# Substitutions in a minibinder against a CaiF/GrlA family regulator

Target, a CaiF/GrlA family transcriptional regulator from Enterobacteriaceae: MPERRRRIKRHFFCPECVQDMQARPLYIIVTFWGMRTGRLLTVEAVSREFHIPQRTAKNILYYIEHEGRNHIRSRRFIQNEPTTGRRRALRILDIQDPQEIPASSGAELDVLLEPVAPTAKL

Starting minibinder, 80 residues: QRYRESRAARQAIRDTRRLARVATRNIGRYSARQLRALARLYDRLMIRLIANATEGAEEVEREPEVRGFKRRLLRAARAQ

Predicted starting complex, target first:
């Protein structure tokens, strides 16, 4: 079996308590896992329980906290660990499971893609 | 059933493809500040794909127009 690769695939273990929703987006599954188990979501716990790389777990937690705020309420905690230092954790307070996950607006992309007129040189 | 791509993931795929195509075509016309902003936008799109469907992120990153795109942006920003 090859060593762990940096490319991330959609392979994860789905814990039994959330197997009823394993077809949902992964961040929703992770959110319900936190709510149903009462556990704080940390990079280490999500990585261990879902069998995903820590970088992937970190990205999912970031997404839940920031992009998911319109339908997921969470509280951020900083846990001070003697060996690892300060660790981010999320407690899931509520989720209003939307019928459809909202897409971002295309207007931001259009603005960022408009180039500045090039100067003659530098 | 393994999973269903969300509407957000499908949009992020489309946005990533459009970002790569348009920005590459115009890469010499952006300032260094703009090039770095486009690279940050790319990172946000990848995070969205990973959070919704990680398979989509790897597949998009392998597409010819997208492969190496962030590196091209950052190289262009340093050249200015």
């Amino acid at each position: 079996m090859p060593e762990r690769r940096r490319r991330i695939k959609r392979h994860f273990f789905c814990p039994e308590c959330v197997q009823d929703m394993q077809a949902r987006p992964l961040y929703i599954i992770v959110t319900f896992w936190g709510m149903r188990t009462g556990r704080l979501l940390t990079v280490e716990a999500v990585s261990r329980e879902f069998h995903i790389p820590q970088r992937t777990a970190k990205n999912i937690l970031y997404y839940i906290e920031h992009e998911g705020r319109n339908h997921i309420r969470s509280r951020r905690f900083i846990q001070n660990e003697p060996t690892t230092g300060r660790r981010r954790a999320l407690r899931i307070l509520d989720i209003q499971d939307p019928q459809e996950i909202p897409a971002s607006s295309g207007a931001e992309l259009d603005v960022l893609l408009e180039p500045v007129a090039p100067t003659a040189k530098l | 059933q393994r999973y269903r791509e969300s509407r957000a993931a499908r949009q992020a795929i489309r946005d990533t493809r459009r970002l790569a195509r348009v920005a590459t075509r115009n890469i010499g016309r952006y300032s260094a500040r703009q090039l770095r902003a486009l690279a940050r936008l790319y990172d946000r799109l990848m995070i969205r794909l990973i959070a919704n469907a990680t398979e989509g992120a790897e597949e998009v990153e392998r597409e010819p127009e997208v492969r190496g795109f962030k590196r091209r942006l950052l190289r262009a920003a340093r050249a200015q």

The site had two main parts. Binder helices 1 and 2 met a target helix bearing Leu109, Leu112 and Leu113, along with the loop after it, while the far end of helix 2 lay against target Tyr27, Tyr62 and Tyr63. All structures and binding outcomes here were computed, and none was measured in an assay.

Each trial substituted binder residues in the current lead, initially the starting design. Substitutions were carried forward only where stated.

## Helix 1 and the junction of helices 2 and 3

Trial 1 introduced R7P at an arginine that grazed target Ala103. Versus the current lead, the variant was predicted to bind about equally well. The proline rested against target Glu100, a contact that apparently added little.

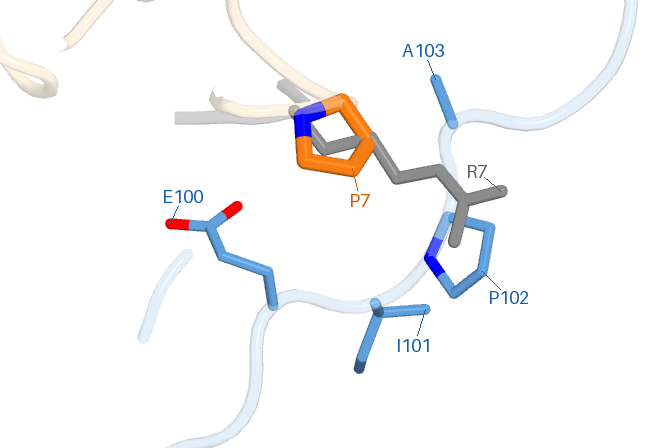
R7P beside target Glu100 to Ala103, with the old side chain gray, the new one orange and target residues blue. Dashes in these pictures mark polar contacts in a single prediction; some don't hold up in repeat predictions, and the text doesn't count them.

Trial 2 combined R7Q with E58D, at a glutamate lacking any stable target contact. The binding outlook was likely neutral. Neither new residue engaged the target. Binder Glu55 reached target Lys9, perhaps offsetting lost contacts with target Leu112 and Glu108.

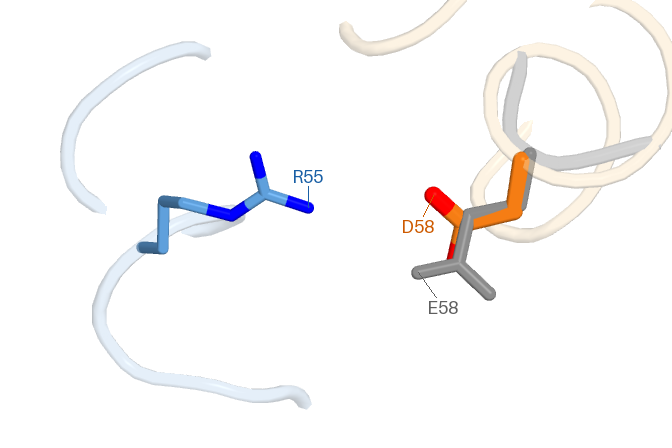
E58D, shown with target Arg55.

Trial 3 paired N52L and T54L, where the asparagine had touched target Tyr27 and the threonine target Ile8. Applied to this binder, the pair was predicted to benefit binding, and both were carried forward. Binder Leu52 spanned target Tyr27 and Ile101, while Leu54 settled against target His11, Leu26 and Thr56. The leucines probably buried more nonpolar surface, although this trial did not separate their contributions.

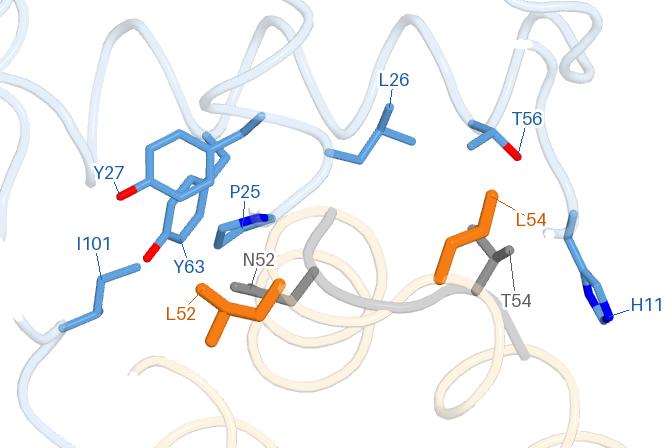
N52L and T54L among target His11, Leu26, Tyr27, Thr56 and Ile101.

Trial 4 made I47M at an isoleucine lying against target Asn59, Tyr62 and Tyr63. When binding was computed, the substitution neither helped nor hurt appreciably. Methionine kept only the tyrosine contacts, suggesting that either hydrophobic side chain could cover these rings.

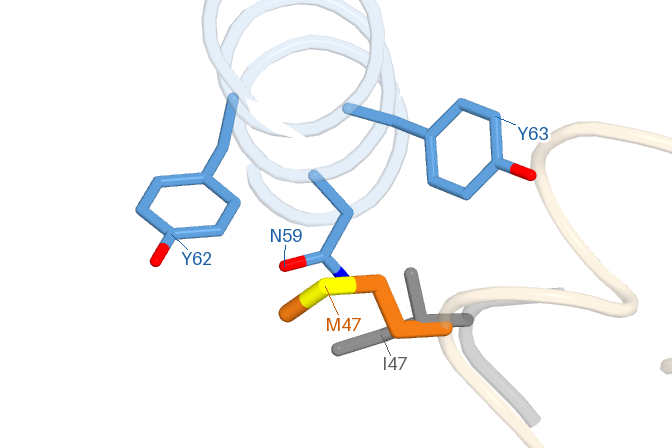
I47M with target Asn59, Tyr62 and Tyr63.

## Helix 1 and the following loop

Trial 5 combined A8V and S31V. The alanine had nestled against target Ile101 and Ala103, and the serine had brushed target Val116. For this variant, predicted binding strength shrank sharply, and no reliable bound arrangement emerged. A branched valine may have crowded the alanine's site or distorted the serine's loop.

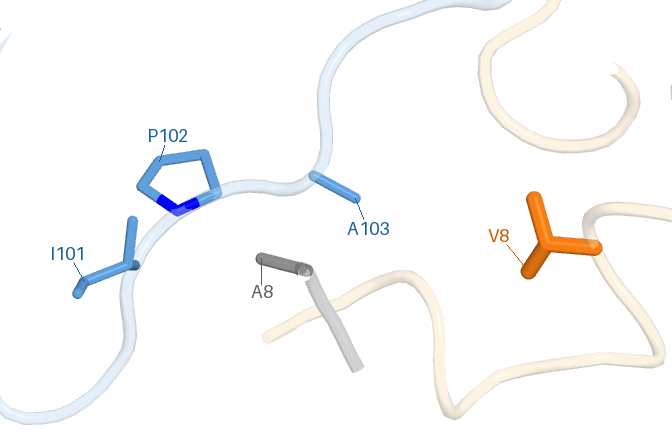
A8V with target Ile101, Pro102 and Ala103.

Trial 6 paired R7N with S31W, changing the same serine and an arginine that now formed a salt bridge to target Glu100. Following these substitutions, the binder was expected to bind far less tightly, and it could not be placed with confidence. Binder position 7 had tolerated earlier changes, so suspicion fell on replacing Ser31, though that change was never tested alone.

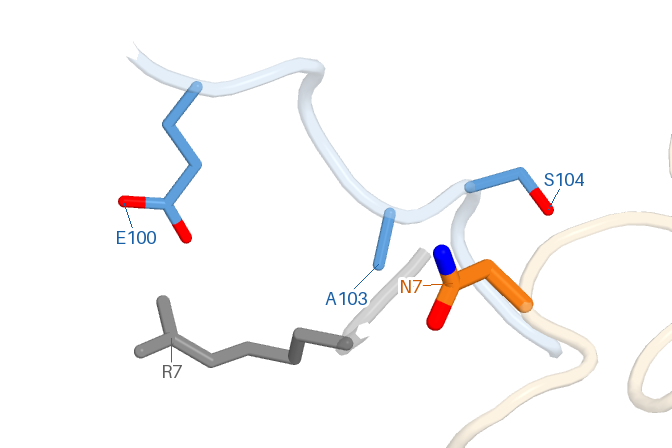
R7N with target Glu100, Ala103 and Ser104.

Trial 7 introduced Q11E at a glutamine resting on target Ala103. Versus the current lead, it bound about equally well in the prediction. The glutamate only skimmed that alanine, implying that the contact contributed little.

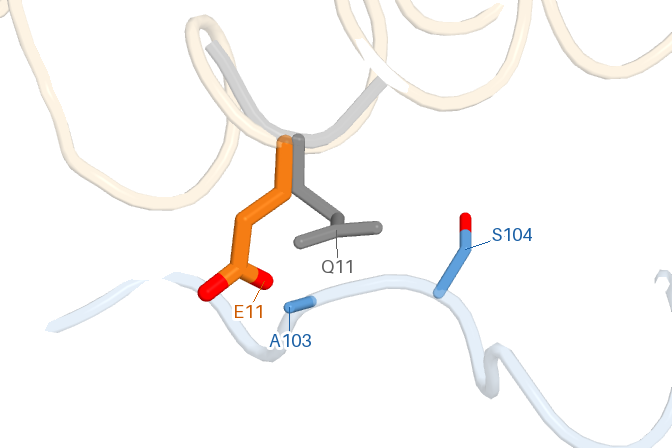
Q11E with target Ala103 and Ser104.

## The amino-terminal loop and the start of helix 3

Trial 8 made Y3I at a tyrosine that had no persistent target contact in the current lead. The outlook for binding was likely neutral. Isoleucine made no lasting contact either, which probably explained the tolerance.

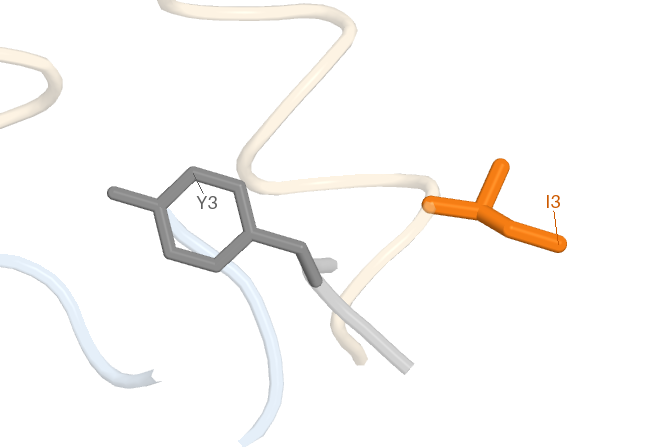
Y3I, with no target residue near enough to be drawn.

Trial 9 introduced E5L at a loop glutamate that also lacked a stable target contact. In this binder, it was predicted to be highly beneficial and was carried forward. The leucine itself did not engage the target, but binder Tyr3 now met target Ile8 and Arg10, and binder Glu55 also reached that arginine. The effect seemed indirect, perhaps through a repositioning of the loop.

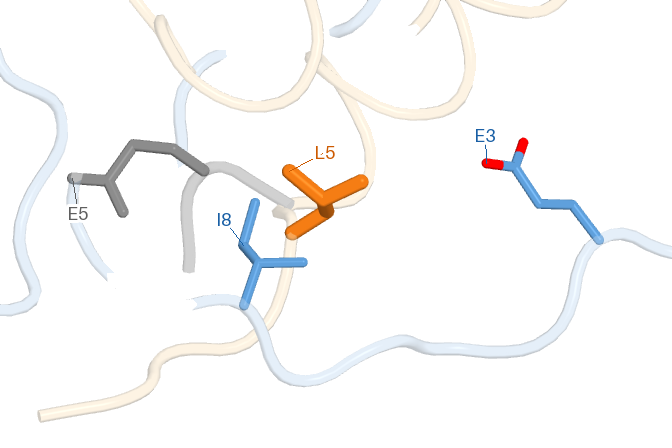
E5L with target Glu3 and Ile8.

Trial 10 combined L52G and E55Y. The leucine had touched target Tyr27 and Ile101, while the glutamate had formed a salt bridge to target Arg10 and a hydrogen bond to the backbone of target His11. On evaluation, the pair severely hurt modelled binding, leaving no dependable pose. Glycine removes packing and can weaken a helix, and tyrosine cannot supply the negative charge, so either could have been responsible.

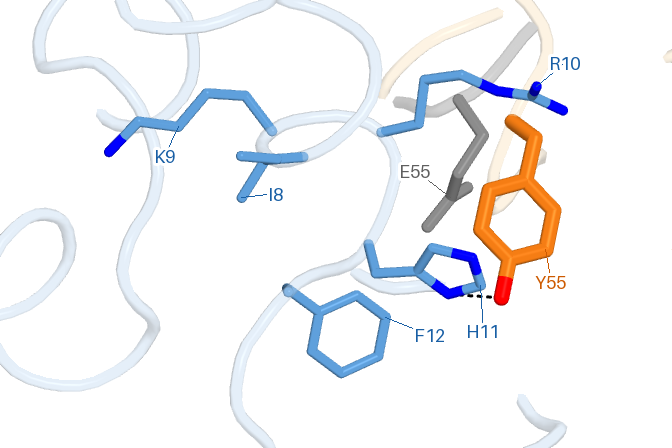
E55Y with target Ile8 to Phe12.

Trial 11 paired R2E and R7Y. Binder Arg2 had lain against target Arg7 and Ile8, and binder Arg7 had paired with target Glu100. For this variant, predicted binding strength persisted. The new glutamate formed a salt bridge with target Arg7, and the tyrosine leaned on target Ala103. One gained ion pair may have balanced the one lost.

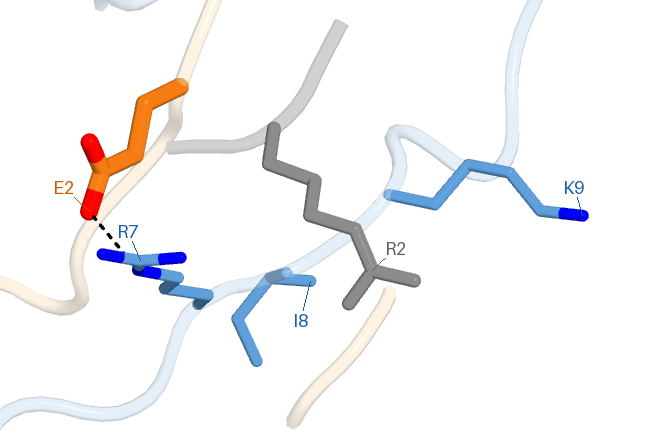
R2E with target Arg7, Ile8 and Lys9.

Trial 12 made Y3T at the tyrosine now contacting target Ile8, Arg10 and Ala23. Following this substitution, the binder was expected to hold the target much less tightly. Threonine only grazed target Ala23, and binder Glu55 lost its salt bridge and backbone hydrogen bond. Once this loop was engaged, as it had not been for Y3I, a large side chain appeared necessary to support the neighbouring contacts.

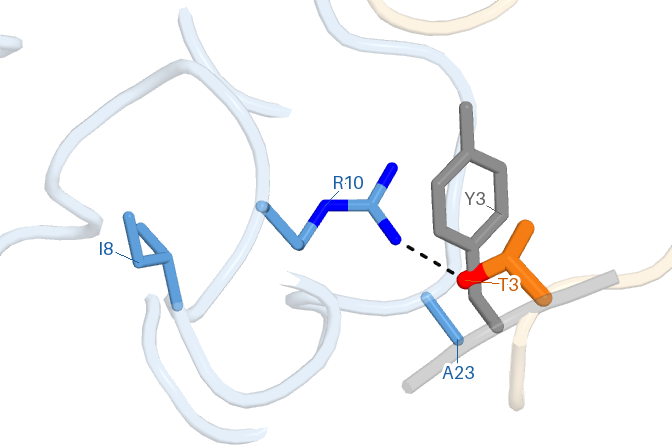
Y3T with target Ile8, Arg10 and Ala23.

## The target's leucine-rich helix, adjoining loop and tyrosine patch

Trial 13 combined R4S and Q34F. The arginine had no stable target contact, whereas the glutamine had hydrogen-bonded to the backbone of target Glu114 and Val116. Versus the current lead, the variant was predicted to bind far worse, and its placement was uncertain. Phenylalanine cannot replace an amide's hydrogen bonds, making Q34F the likelier, though unproven, cause.

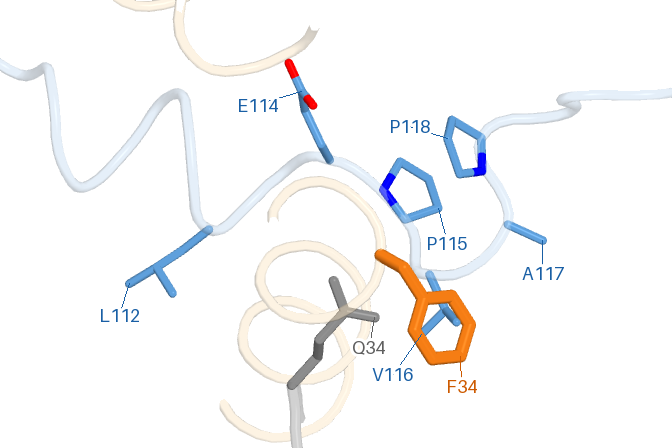
Q34F with target Leu112 and Glu114 to Pro118.

Trial 14 made L52N, restoring the starting residue where leucine had spanned target Tyr27 and Ile101. The binding outlook was likely neutral. Asparagine stayed against target Tyr27 and hydrogen-bonded to target Tyr63, while binder Arg48 lost its bonds to that tyrosine and to the backbone of target Pro102. This suggested that T54L had supplied much of the gain in trial 3, although the background had since changed.

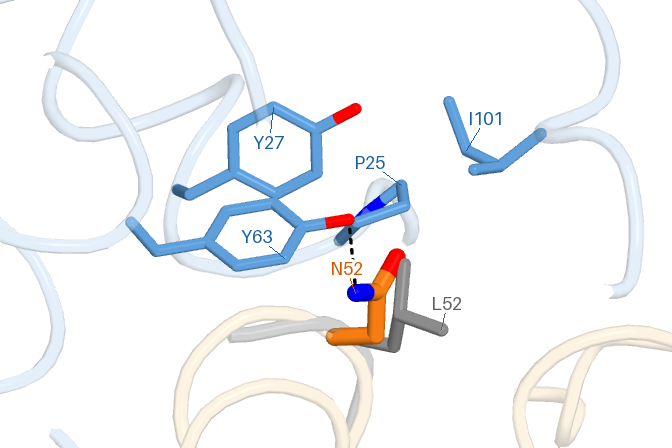
L52N with target Pro25, Tyr27, Tyr63 and Ile101.

Trial 15 paired I13N, at a residue without lasting target contact, with Y30L. The tyrosine had covered target Leu113 and Pro115 and hydrogen-bonded to the former's backbone. Applied together, they were predicted to be strongly detrimental. The new leucine kept only the packing against target Leu113, and binder Arg29 lost its hold on target Pro115 and Val116. The tyrosine may have anchored this loop, although asparagine could also have destabilized binder helix 1.

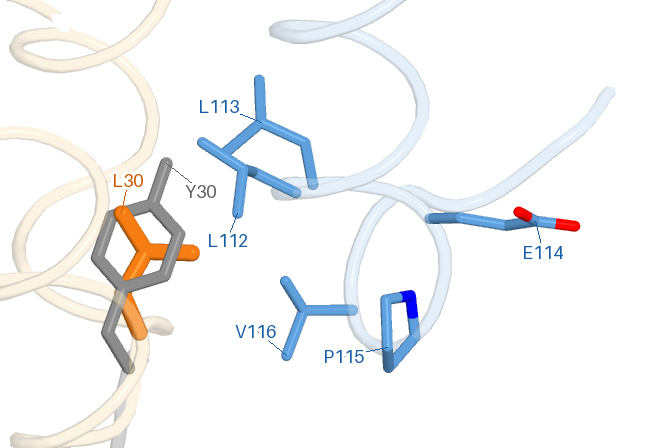
Y30L with target Leu112 to Val116.

Trial 16 combined R18Y and V22Y. The arginine had touched target Leu109 and formed a salt bridge to target Asp110, and the valine had met target Leu113. When binding was computed, the pair hurt it. Both tyrosines reached target Leu113, and binder Tyr18 still touched target Leu109, but aromatic bulk apparently did not compensate for the missing charge pair.

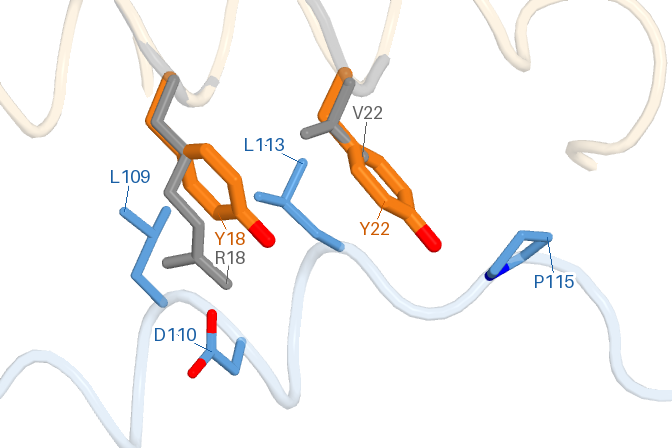
R18Y and V22Y with target Leu109, Asp110, Leu113 and Pro115.

## Contacts near the target's two termini

Trial 17 paired Y3F and E58D. The tyrosine had lain against target Ile8, Arg10 and Ala23, and the glutamate now hydrogen-bonded to target His11. For this variant, predicted binding strength grew, and both substitutions were carried forward. Phenylalanine preserved the ring's contacts, suggesting that the hydroxyl was dispensable, while the shorter aspartate kept the hydrogen bond and also packed against the histidine. Neither could be credited alone.

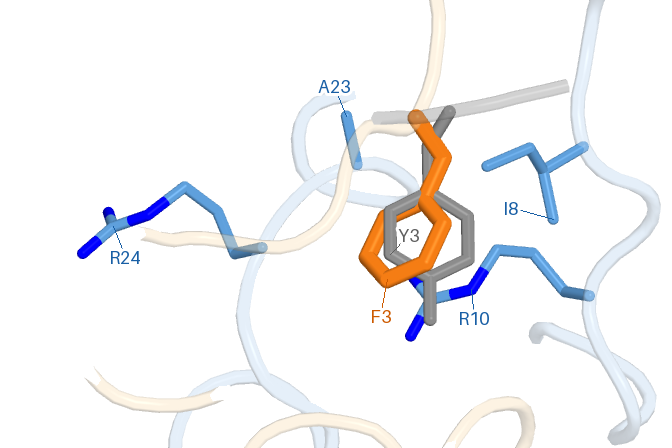
Y3F with target Ile8, Arg10, Ala23 and Arg24.

Trial 18 combined R4L and L41M. Binder Arg4 had touched the like-charged target Arg5, and binder Leu41 had sat against target Leu109 and Leu112. Following these substitutions, the binder was expected to bind less tightly. The new leucine contacted target Arg5 and Arg7, while methionine exchanged target Leu109 for Glu108, and binder Gln34 lost its bond to target Val116. A poorer fit around this helix may have outweighed any relief of repulsion.

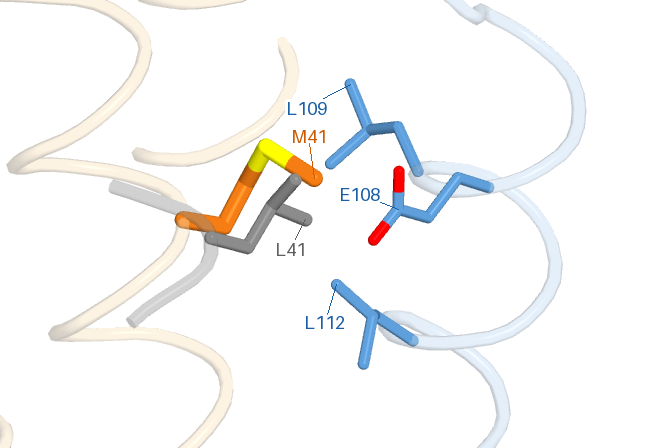
L41M with target Glu108, Leu109 and Leu112.

Trial 19 paired R7L and R29F. Binder Arg7 had only brushed target Glu100 and Ala103, whereas binder Arg29 had rested on target Pro115 and shared a backbone hydrogen bond with target Val116. Versus the current lead, the variant was predicted to bind far worse. The leucine grazed target Glu100, and the new phenylalanine kept the backbone bond but left the proline. Binder position 7 had often tolerated change, pointing tentatively to R29F. Binder Phe3 and Glu55 also lost interactions with target Arg10, which the local contacts did not explain.

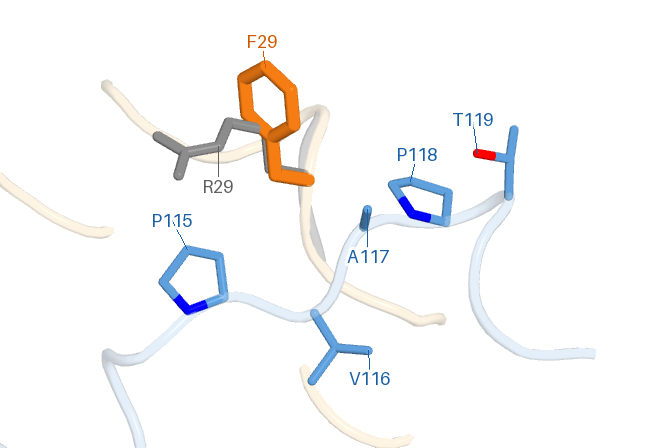
R29F with target Pro115 to Thr119.

## The interface as a whole

The best design came from trial 17 and carried Y3F, E5L, N52L, T54L and E58D. It was predicted to bind far better than the start, with a confidently modelled interface.

Its sequence: QRFRLSRAARQAIRDTRRLARVATRNIGRYSARQLRALARLYDRLMIRLIALALEGADEVEREPEVRGFKRRLLRAARAQ

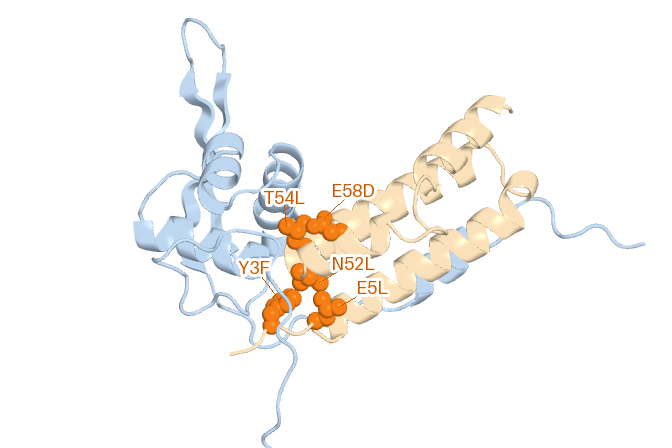
The final complex, with the target pale blue, the binder pale orange and side chains that differ from the start as orange spheres.

Near target Ile8, Arg10 and His11, the predictions favored an aromatic ring at binder position 3, leucine at 54 and acidic residues at 55 and 58. Leucine was strongly preferred to glutamate at binder position 5, apparently indirectly. Along target Leu109 to Val116, they favored keeping binder Val22 and Leu41 for aliphatic packing, Arg18 for its salt bridge, Arg29 against the proline, and Tyr30 and Gln34 for hydrogen bonds to the target backbone. The target's tyrosine patch was more permissive, accepting isoleucine or methionine at binder position 47 and leucine or asparagine at 52.

The predictions argued against a small polar residue at binder position 3 once its loop was engaged. They also disfavored variants with added bulk at binder positions 8 or 31, glycine at 52, or aromatic rings in place of the polar residues at 18, 29, 34 and 55. Those cautions, like most preferences along the target's leucine-rich helix and its loop, rested on paired substitutions and remained tentative for any single position.